# A nanobody against the PH domain of MCF2L2, step by step

Our target is the PH domain of human MCF2L2, a probable guanine nucleotide exchange factor.

Here is its sequence: DIGKLGKLLLHGPFSVWTIHKDRYKMKDLIRFKPSQRQIYLFERGIVFCKIRMEPGDQGLSPHYSFKKTMKLMTLSIRQLGRGSHRKFEIASRNGLEKYILQAASKEIRDCWFSEISKLLM

And here is our starting nanobody, numbered straight along the chain: EVQLVESGGGLVQPGGSLRLSCAASGFDFANYSFSWVRQAPGKGLEWVADIVPIFGITYYVDSVKGRFTISRDNAKKSLYLQMNSLRAEDTAVYYCARHLYWRPGRLPFDHRGQGTLVTVSS

Every structure and binding outcome we will discuss is a computed prediction, and none has been measured.

## CDR3 and CDR2 along the target's strand

We begin in the binder's CDR3 with P104R. The proline rests against Leu9, in a strand of the target. Incorporating P104R is predicted to boost affinity, so this variant becomes our parent sequence, the one we build on and compare against.

Arg104 still packs against the target's Leu9, and now their backbones share a hydrogen bond. Proline has no backbone NH to donate and restricts the shape of a loop, so removing it probably lets CDR3 pair with the strand. Notice that the gain comes despite a like charge nearby, the target's Lys7.

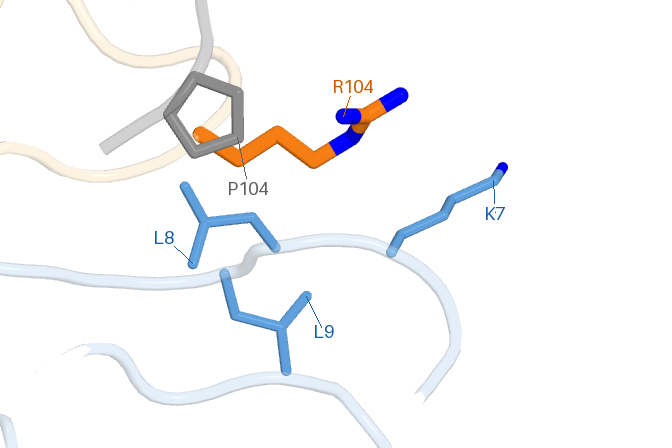
P104R near the target's Lys7, Leu8 and Leu9, with the old side chain in gray, the new one in orange and target residues in blue. Only one of the repeated predictions is pictured each time, with dashes for its possible hydrogen bonds; only those that persist from model to model count as bonds in the text.

Three positions back, we have Y101L. The binder's Tyr101 touches Gly12, Pro13, Phe14, Ala104 and Ile108 of the target, and hydrogen-bonds to the backbone at Pro13 and Ala104. The Y101L variant loses a great deal of predicted affinity. Leucine packs only against the target's Cys111, and the binder's neighboring Leu100 lets go of the target's Pro13. A shorter, nonpolar side chain apparently cannot replace both the ring and its hydrogen bonding.

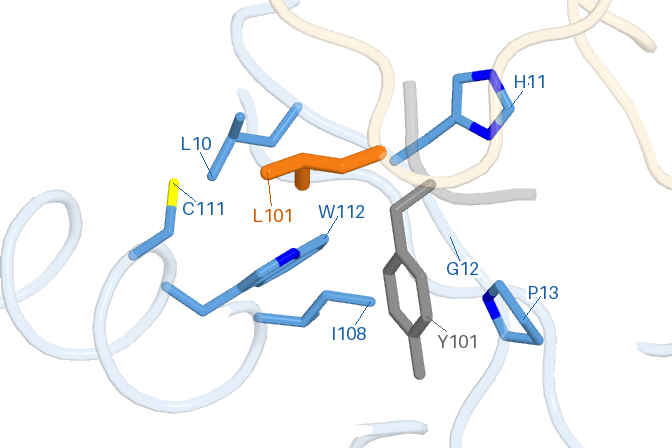
Y101L among target residues including Gly12, Pro13, Ile108 and Cys111.

Now over to CDR2 for Y59F, which removes the hydroxyl from a tyrosine hydrogen-bonded to the backbone of the target's Leu8. The modelled complex is likely about as tight as with the parent sequence, and we keep the tyrosine. Phe59 only grazes that leucine, which suggests the hydrogen bond is worth little.

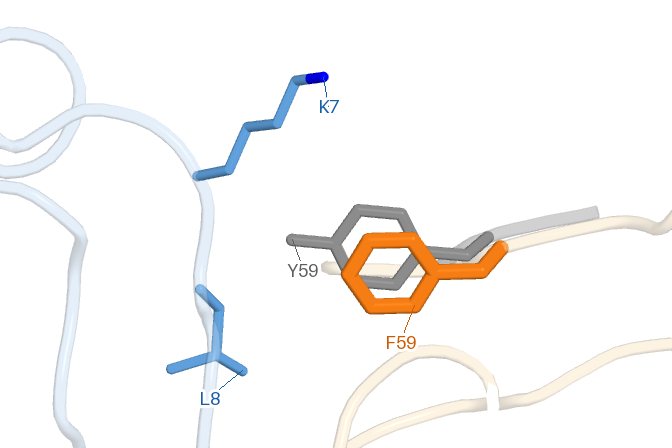
Y59F beside the target's Lys7 and Leu8.

Our next step, V52I, adds one carbon to a CDR2 valine that packs against the same Leu8 of the target. In the prediction, V52I appears beneficial to binding, and we carry it forward. Ile52 keeps that contact and also reaches the target's His11, while the binder's framework residue Asn74 picks up the target's Pro62. The extra carbon probably fills a small gap while preserving valine's branched, hydrophobic character.

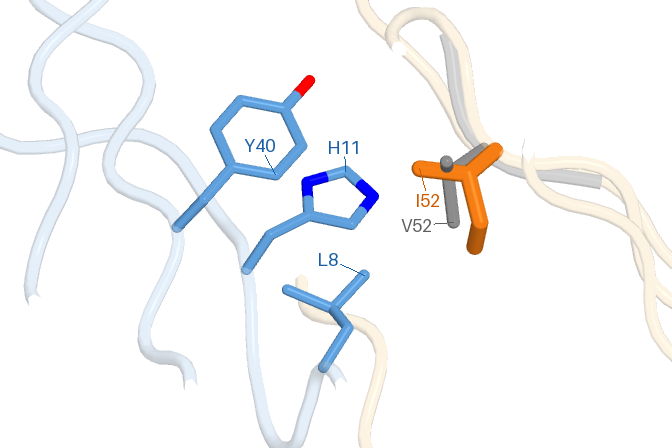
V52I with the target's Leu8, His11 and Tyr40.

## CDR3 between strand and helix

Let's return to the binder's Tyr101, which spans the target's strand around Pro13 and its helix at Ile108. Y101N swaps the ring for a small polar amide. Incorporating it is expected to reduce affinity sharply. Asn101 retains only the contact with the target's Ile108. Asparagine can make hydrogen bonds, but it seems too short to reach the backbone groups that tyrosine uses.

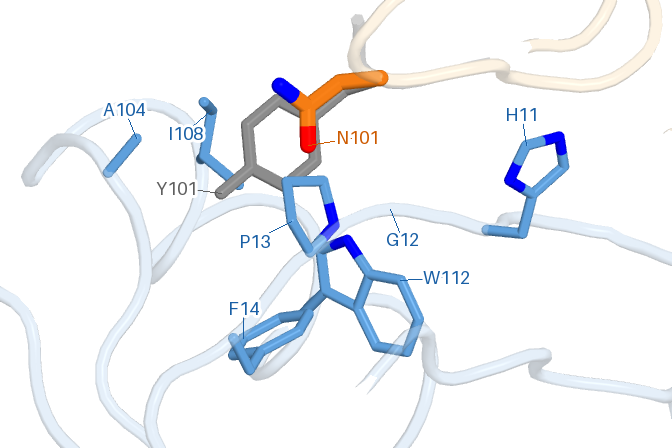
Y101N with the target's Pro13, Phe14, Ala104, Ile108 and their neighbors.

What about keeping the ring? Y101F removes just the hydroxyl from the tyrosine that bonds to the target's backbone at Pro13 and Ala104. This variant also suffers a large loss of computed affinity. Both hydrogen bonds vanish, Phe101 settles against the target's Leu10, Ile108 and Cys111, and the binder's Leu100 again loses its contact. We can infer that the hydroxyl both bonds to the target and holds the ring in place.

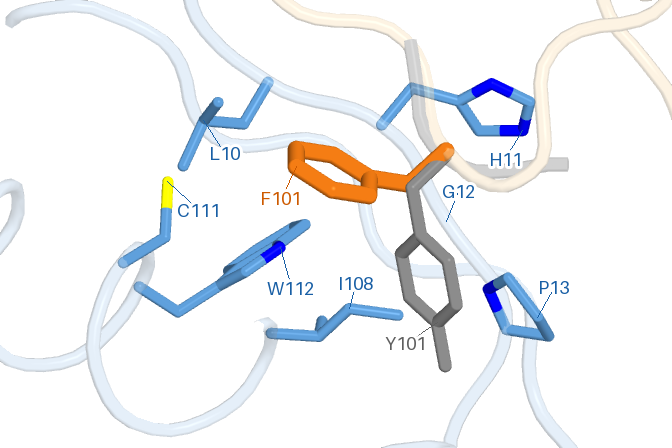
Y101F among target residues including Leu10, Pro13, Ile108 and Cys111.

Next door is W102T. The binder's Trp102 lies along the target from Leu8 through His11, and pairs backbone to backbone with that histidine. With threonine here, the predicted complex is likely far looser than with the parent sequence. The variant cannot be placed reliably on the target, so we have no new contacts to read. Plausibly, a small side chain cannot replace the broad indole surface that supports the backbone pairing.

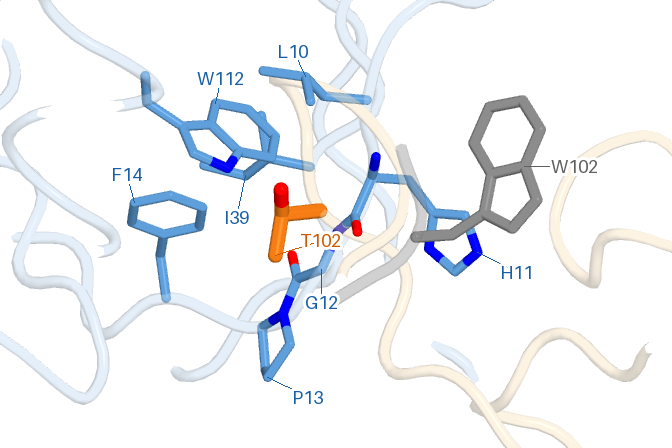
W102T laid onto the parent sequence's pose, near target residues including Leu10, His11 and Trp112.

One more along CDR3 brings us to R103S. This arginine packs against the target's Leu10 and Cys111 and forms a salt bridge with Glu115 in the target's helix. R103S appears inconsequential for predicted binding, and the parent sequence stays as it is. Ser103 has no salt bridge and merely brushes the target's Leu9 and Leu10. The contacts don't explain why this costs so little, though salt bridges open to water often contribute only modestly.

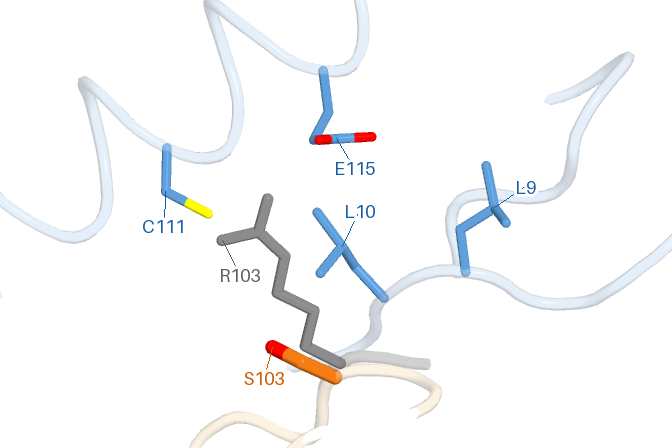
R103S with the target's Leu9, Leu10, Cys111 and Glu115.

## Hydrophobic and aromatic contacts of CDR2 and CDR3

F55W enlarges a CDR2 ring that sits among the target's Ile2, Tyr40, Phe42 and Phe66. Incorporating F55W is predicted to leave affinity about where it is, so phenylalanine stays. Trp55 keeps those partners and adds the target's Val47 and Cys49. This hydrophobic patch seems to accept either ring, and touching more of it brings no evident reward.

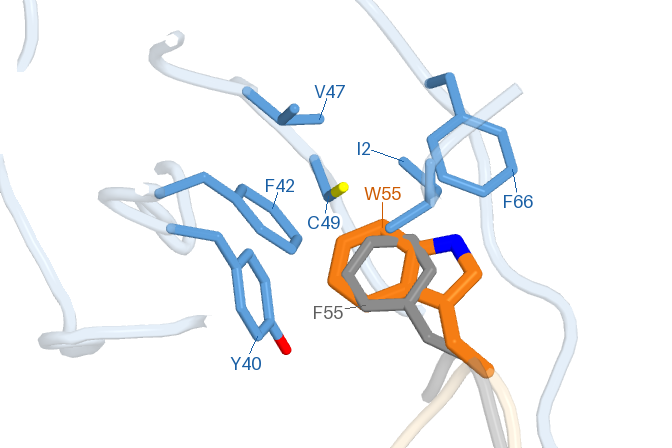
F55W with the target's Ile2, Tyr40, Phe42, Val47, Cys49 and Phe66.

Now consider I52Y, which puts a ring where the binder's isoleucine meets Leu8 and His11 of the target. The I52Y variant loses much of its predicted affinity. No trustworthy arrangement of the complex emerges, so our explanation is tentative: a space that suits valine or isoleucine may be too tight for tyrosine.

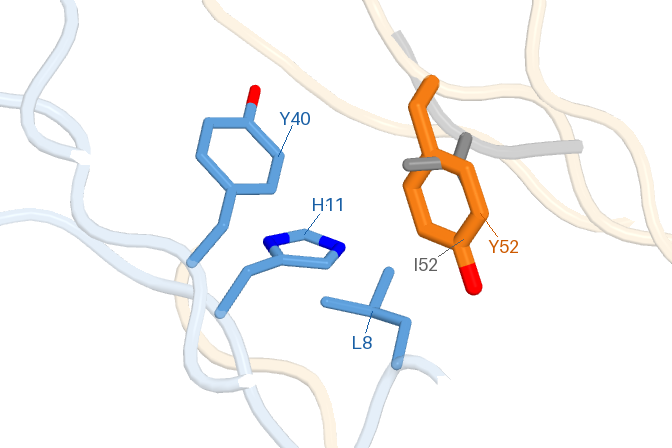
I52Y beside the target's Leu8, His11 and Tyr40.

Further along CDR2 we try Y59W. In the current parent sequence, Tyr59 makes only glancing contact with the target's Leu8. The modelled complex bearing Y59W is likely looser, and we set it aside. Trp59 finds no lasting partner on the target, although the binder's Ile57 gains contact with the target's Phe42. Those contacts don't account for the loss; perhaps the larger ring disturbs its own neighbors in the binder.

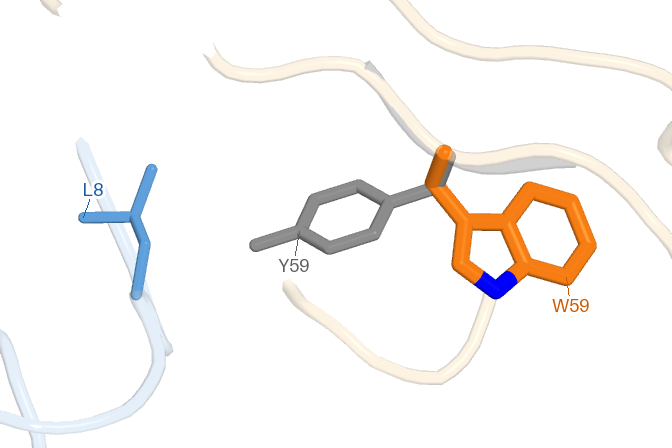
Y59W and the target's Leu8.

Back in CDR3, Y101A trims to a methyl group the tyrosine that stretches from the target's Gly12, Pro13 and Phe14 to its Ala104 and Ile108. Y101A appears highly detrimental to computed binding. Ala101 touches only the target's Ile108, just as asparagine does. Taken together, the variants at this position suggest that it needs the ring's reach and the hydroxyl's bonding in one side chain.

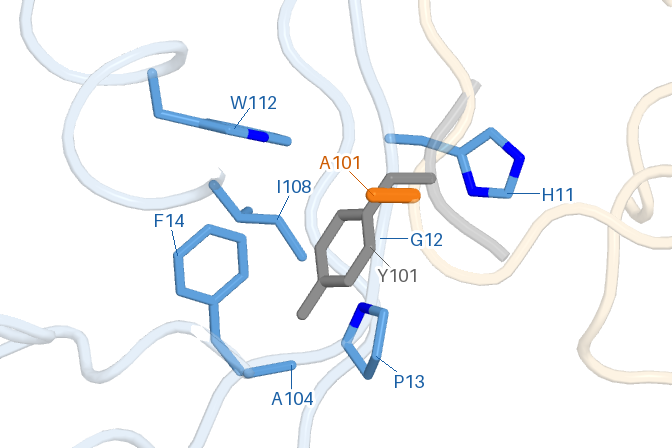
Y101A among target residues including Gly12, Pro13, Phe14, Ala104 and Ile108.

## CDR1 and CDR2 across the target's sheet

Let's turn to CDR1 and N31L. The binder's Asn31 leans on Ile51, in a strand of the target, and leucine is a hydrophobic residue of similar size. Incorporating N31L is not expected to alter affinity appreciably. Leu31 touches the target's Ile51 and Pro62, but the binder's Asn74 loses that proline. Elsewhere, the binder's Ile57 meets the target's Phe42, and the binder's Tyr59 bonds to the target's backbone at Leu8. These shifts may be minor or may offset one another, and we keep asparagine.

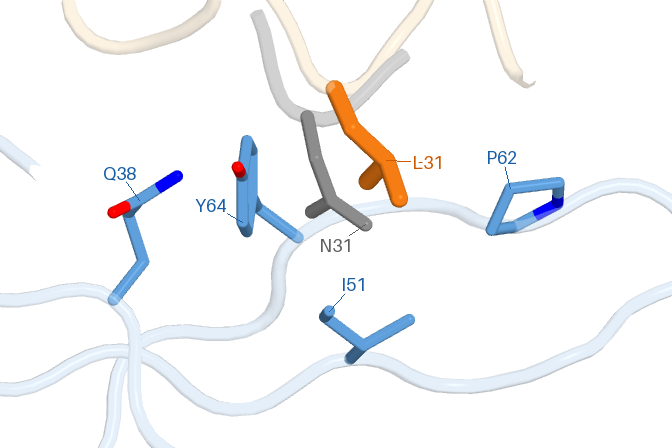
N31L with the target's Gln38, Ile51, Pro62 and Tyr64.

N31F replaces the same asparagine, against the target's Ile51, with an aromatic ring. The N31F variant roughly keeps its predicted affinity and is not carried forward. Phe31 reaches the target's Ile51 and Met53, while the binder's Asn74 again gives up the target's Pro62. Extra hydrophobic surface seems to buy little here.

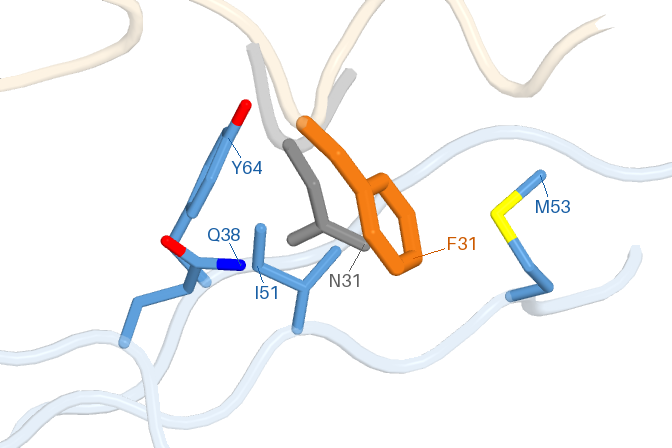
N31F with the target's Gln38, Ile51, Met53 and Tyr64.

The next step makes two mutations together, I54G in CDR2 and R106S in CDR3. The binder's Ile54 packs against Tyr40, Cys49, Tyr64 and Phe66 of the target, whereas the binder's Arg106 has no consistent contact across the interface. The complex bearing both is predicted to be tighter, and the pair joins the parent sequence.

Gly54 hardly touches the target's Tyr40 and Tyr64, and Ser106 still has no regular partner, but other binder residues rearrange. Pro53 moves its backbone hydrogen bond from the target's Tyr64 to its Tyr40, Phe55 gains the target's Val47, and Asn31 bonds to the target's Gln38. Meanwhile, the binder's Ser33 loses both its packing and its hydrogen bond with the target's His11. Glycine may let CDR2 settle more comfortably, and serine may help by reducing positive charge in CDR3. Since they arrive together, we can't credit either alone.

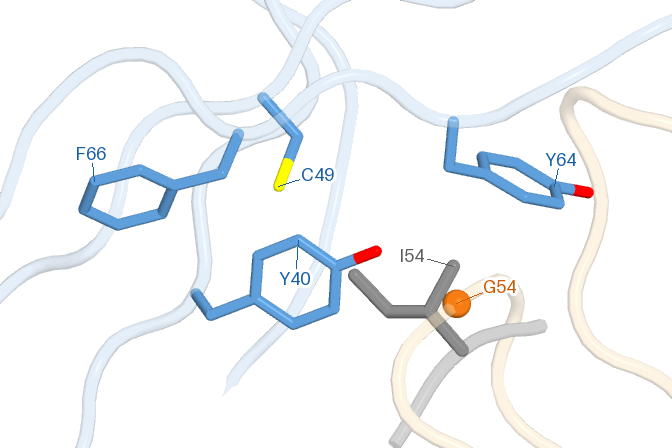
I54G with the target's Tyr40, Cys49, Tyr64 and Phe66.

With Y59T, we put a small polar side chain in place of the CDR2 tyrosine that skims the target's Leu8. In the prediction, Y59T appears to make little difference to binding, so tyrosine remains. Thr59 makes no persistent contact with the target. The binder's Ser33 regains its bond to the target's His11, and its Ile57 meets the target's Phe42. The binder's Asn31 loses the bond to the target's Gln38, and its Arg104 no longer holds its charge near the target's Lys7. Position 59 evidently contributes little directly.

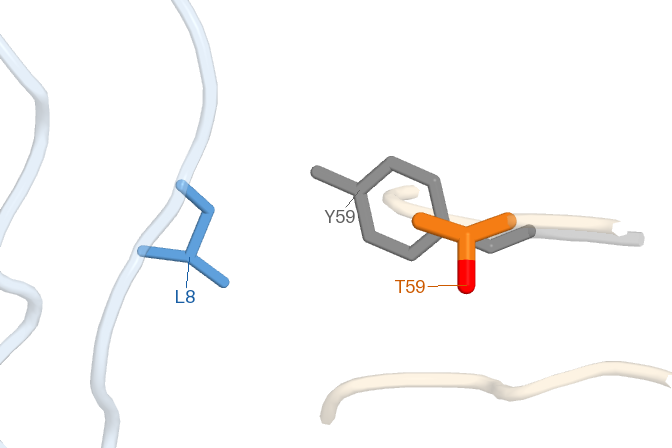
Y59T beside the target's Leu8.

Now I52R, which puts a long, charged side chain where the binder's Ile52 packs against the target's Leu8 and His11. Incorporating I52R is predicted to reduce affinity severely, and isoleucine stays. As with tyrosine, we get no dependable binding geometry. Excess bulk could explain both results, and arginine may also pay for burying a charge.

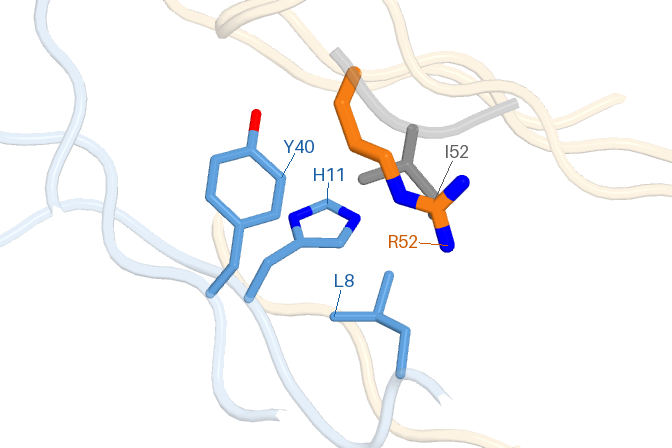
I52R with the target's Leu8, His11 and Tyr40.

## What this target wants

The best design in our series carries V52I, I54G, P104R and R106S, and its predicted binding is far better than that of the start.

Here is its sequence: EVQLVESGGGLVQPGGSLRLSCAASGFDFANYSFSWVRQAPGKGLEWVADIIPGFGITYYVDSVKGRFTISRDNAKKSLYLQMNSLRAEDTAVYYCARHLYWRRGSLPFDHRGQGTLVTVSS

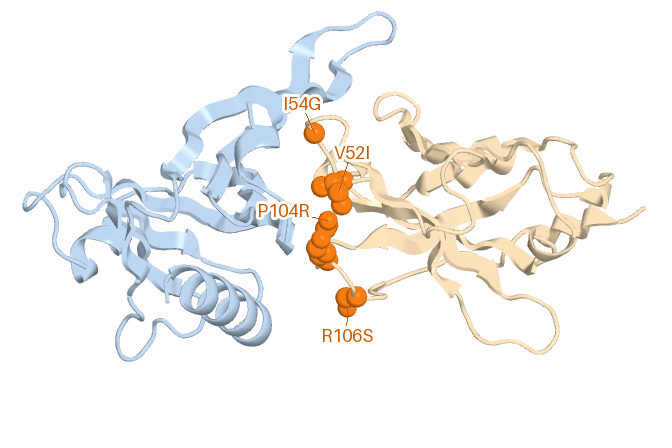
The whole final complex, with the target in pale blue, the binder in pale orange and side chains that differ from the start as orange spheres.

So what should you take away? In the binder's CDR3, the predictions favor tyrosine at 101, bridging the target's strand and helix and bonding to its backbone, and tryptophan at 102, lying along that strand. At binder position 104 they favor arginine over proline, probably because its backbone can pair with the target's Leu9.

In CDR2, they favor a medium-sized, branched hydrophobic residue at 52, with isoleucine the best of those tried. Either phenylalanine or tryptophan at 55 covers the patch around the target's Tyr40, and glycine at 54 is favored together with serine at 106. Binder positions 31 and 103 tolerate the mutations we have seen, as does 59, apart from tryptophan.

The predictions argue against replacing the binder's Tyr101, even with phenylalanine, against shrinking its Trp102 to threonine, and against a bulky or charged residue at 52. And they suggest that on this target, a close fit and well-placed hydrogen bonds to the backbone matter more than simply touching more residues.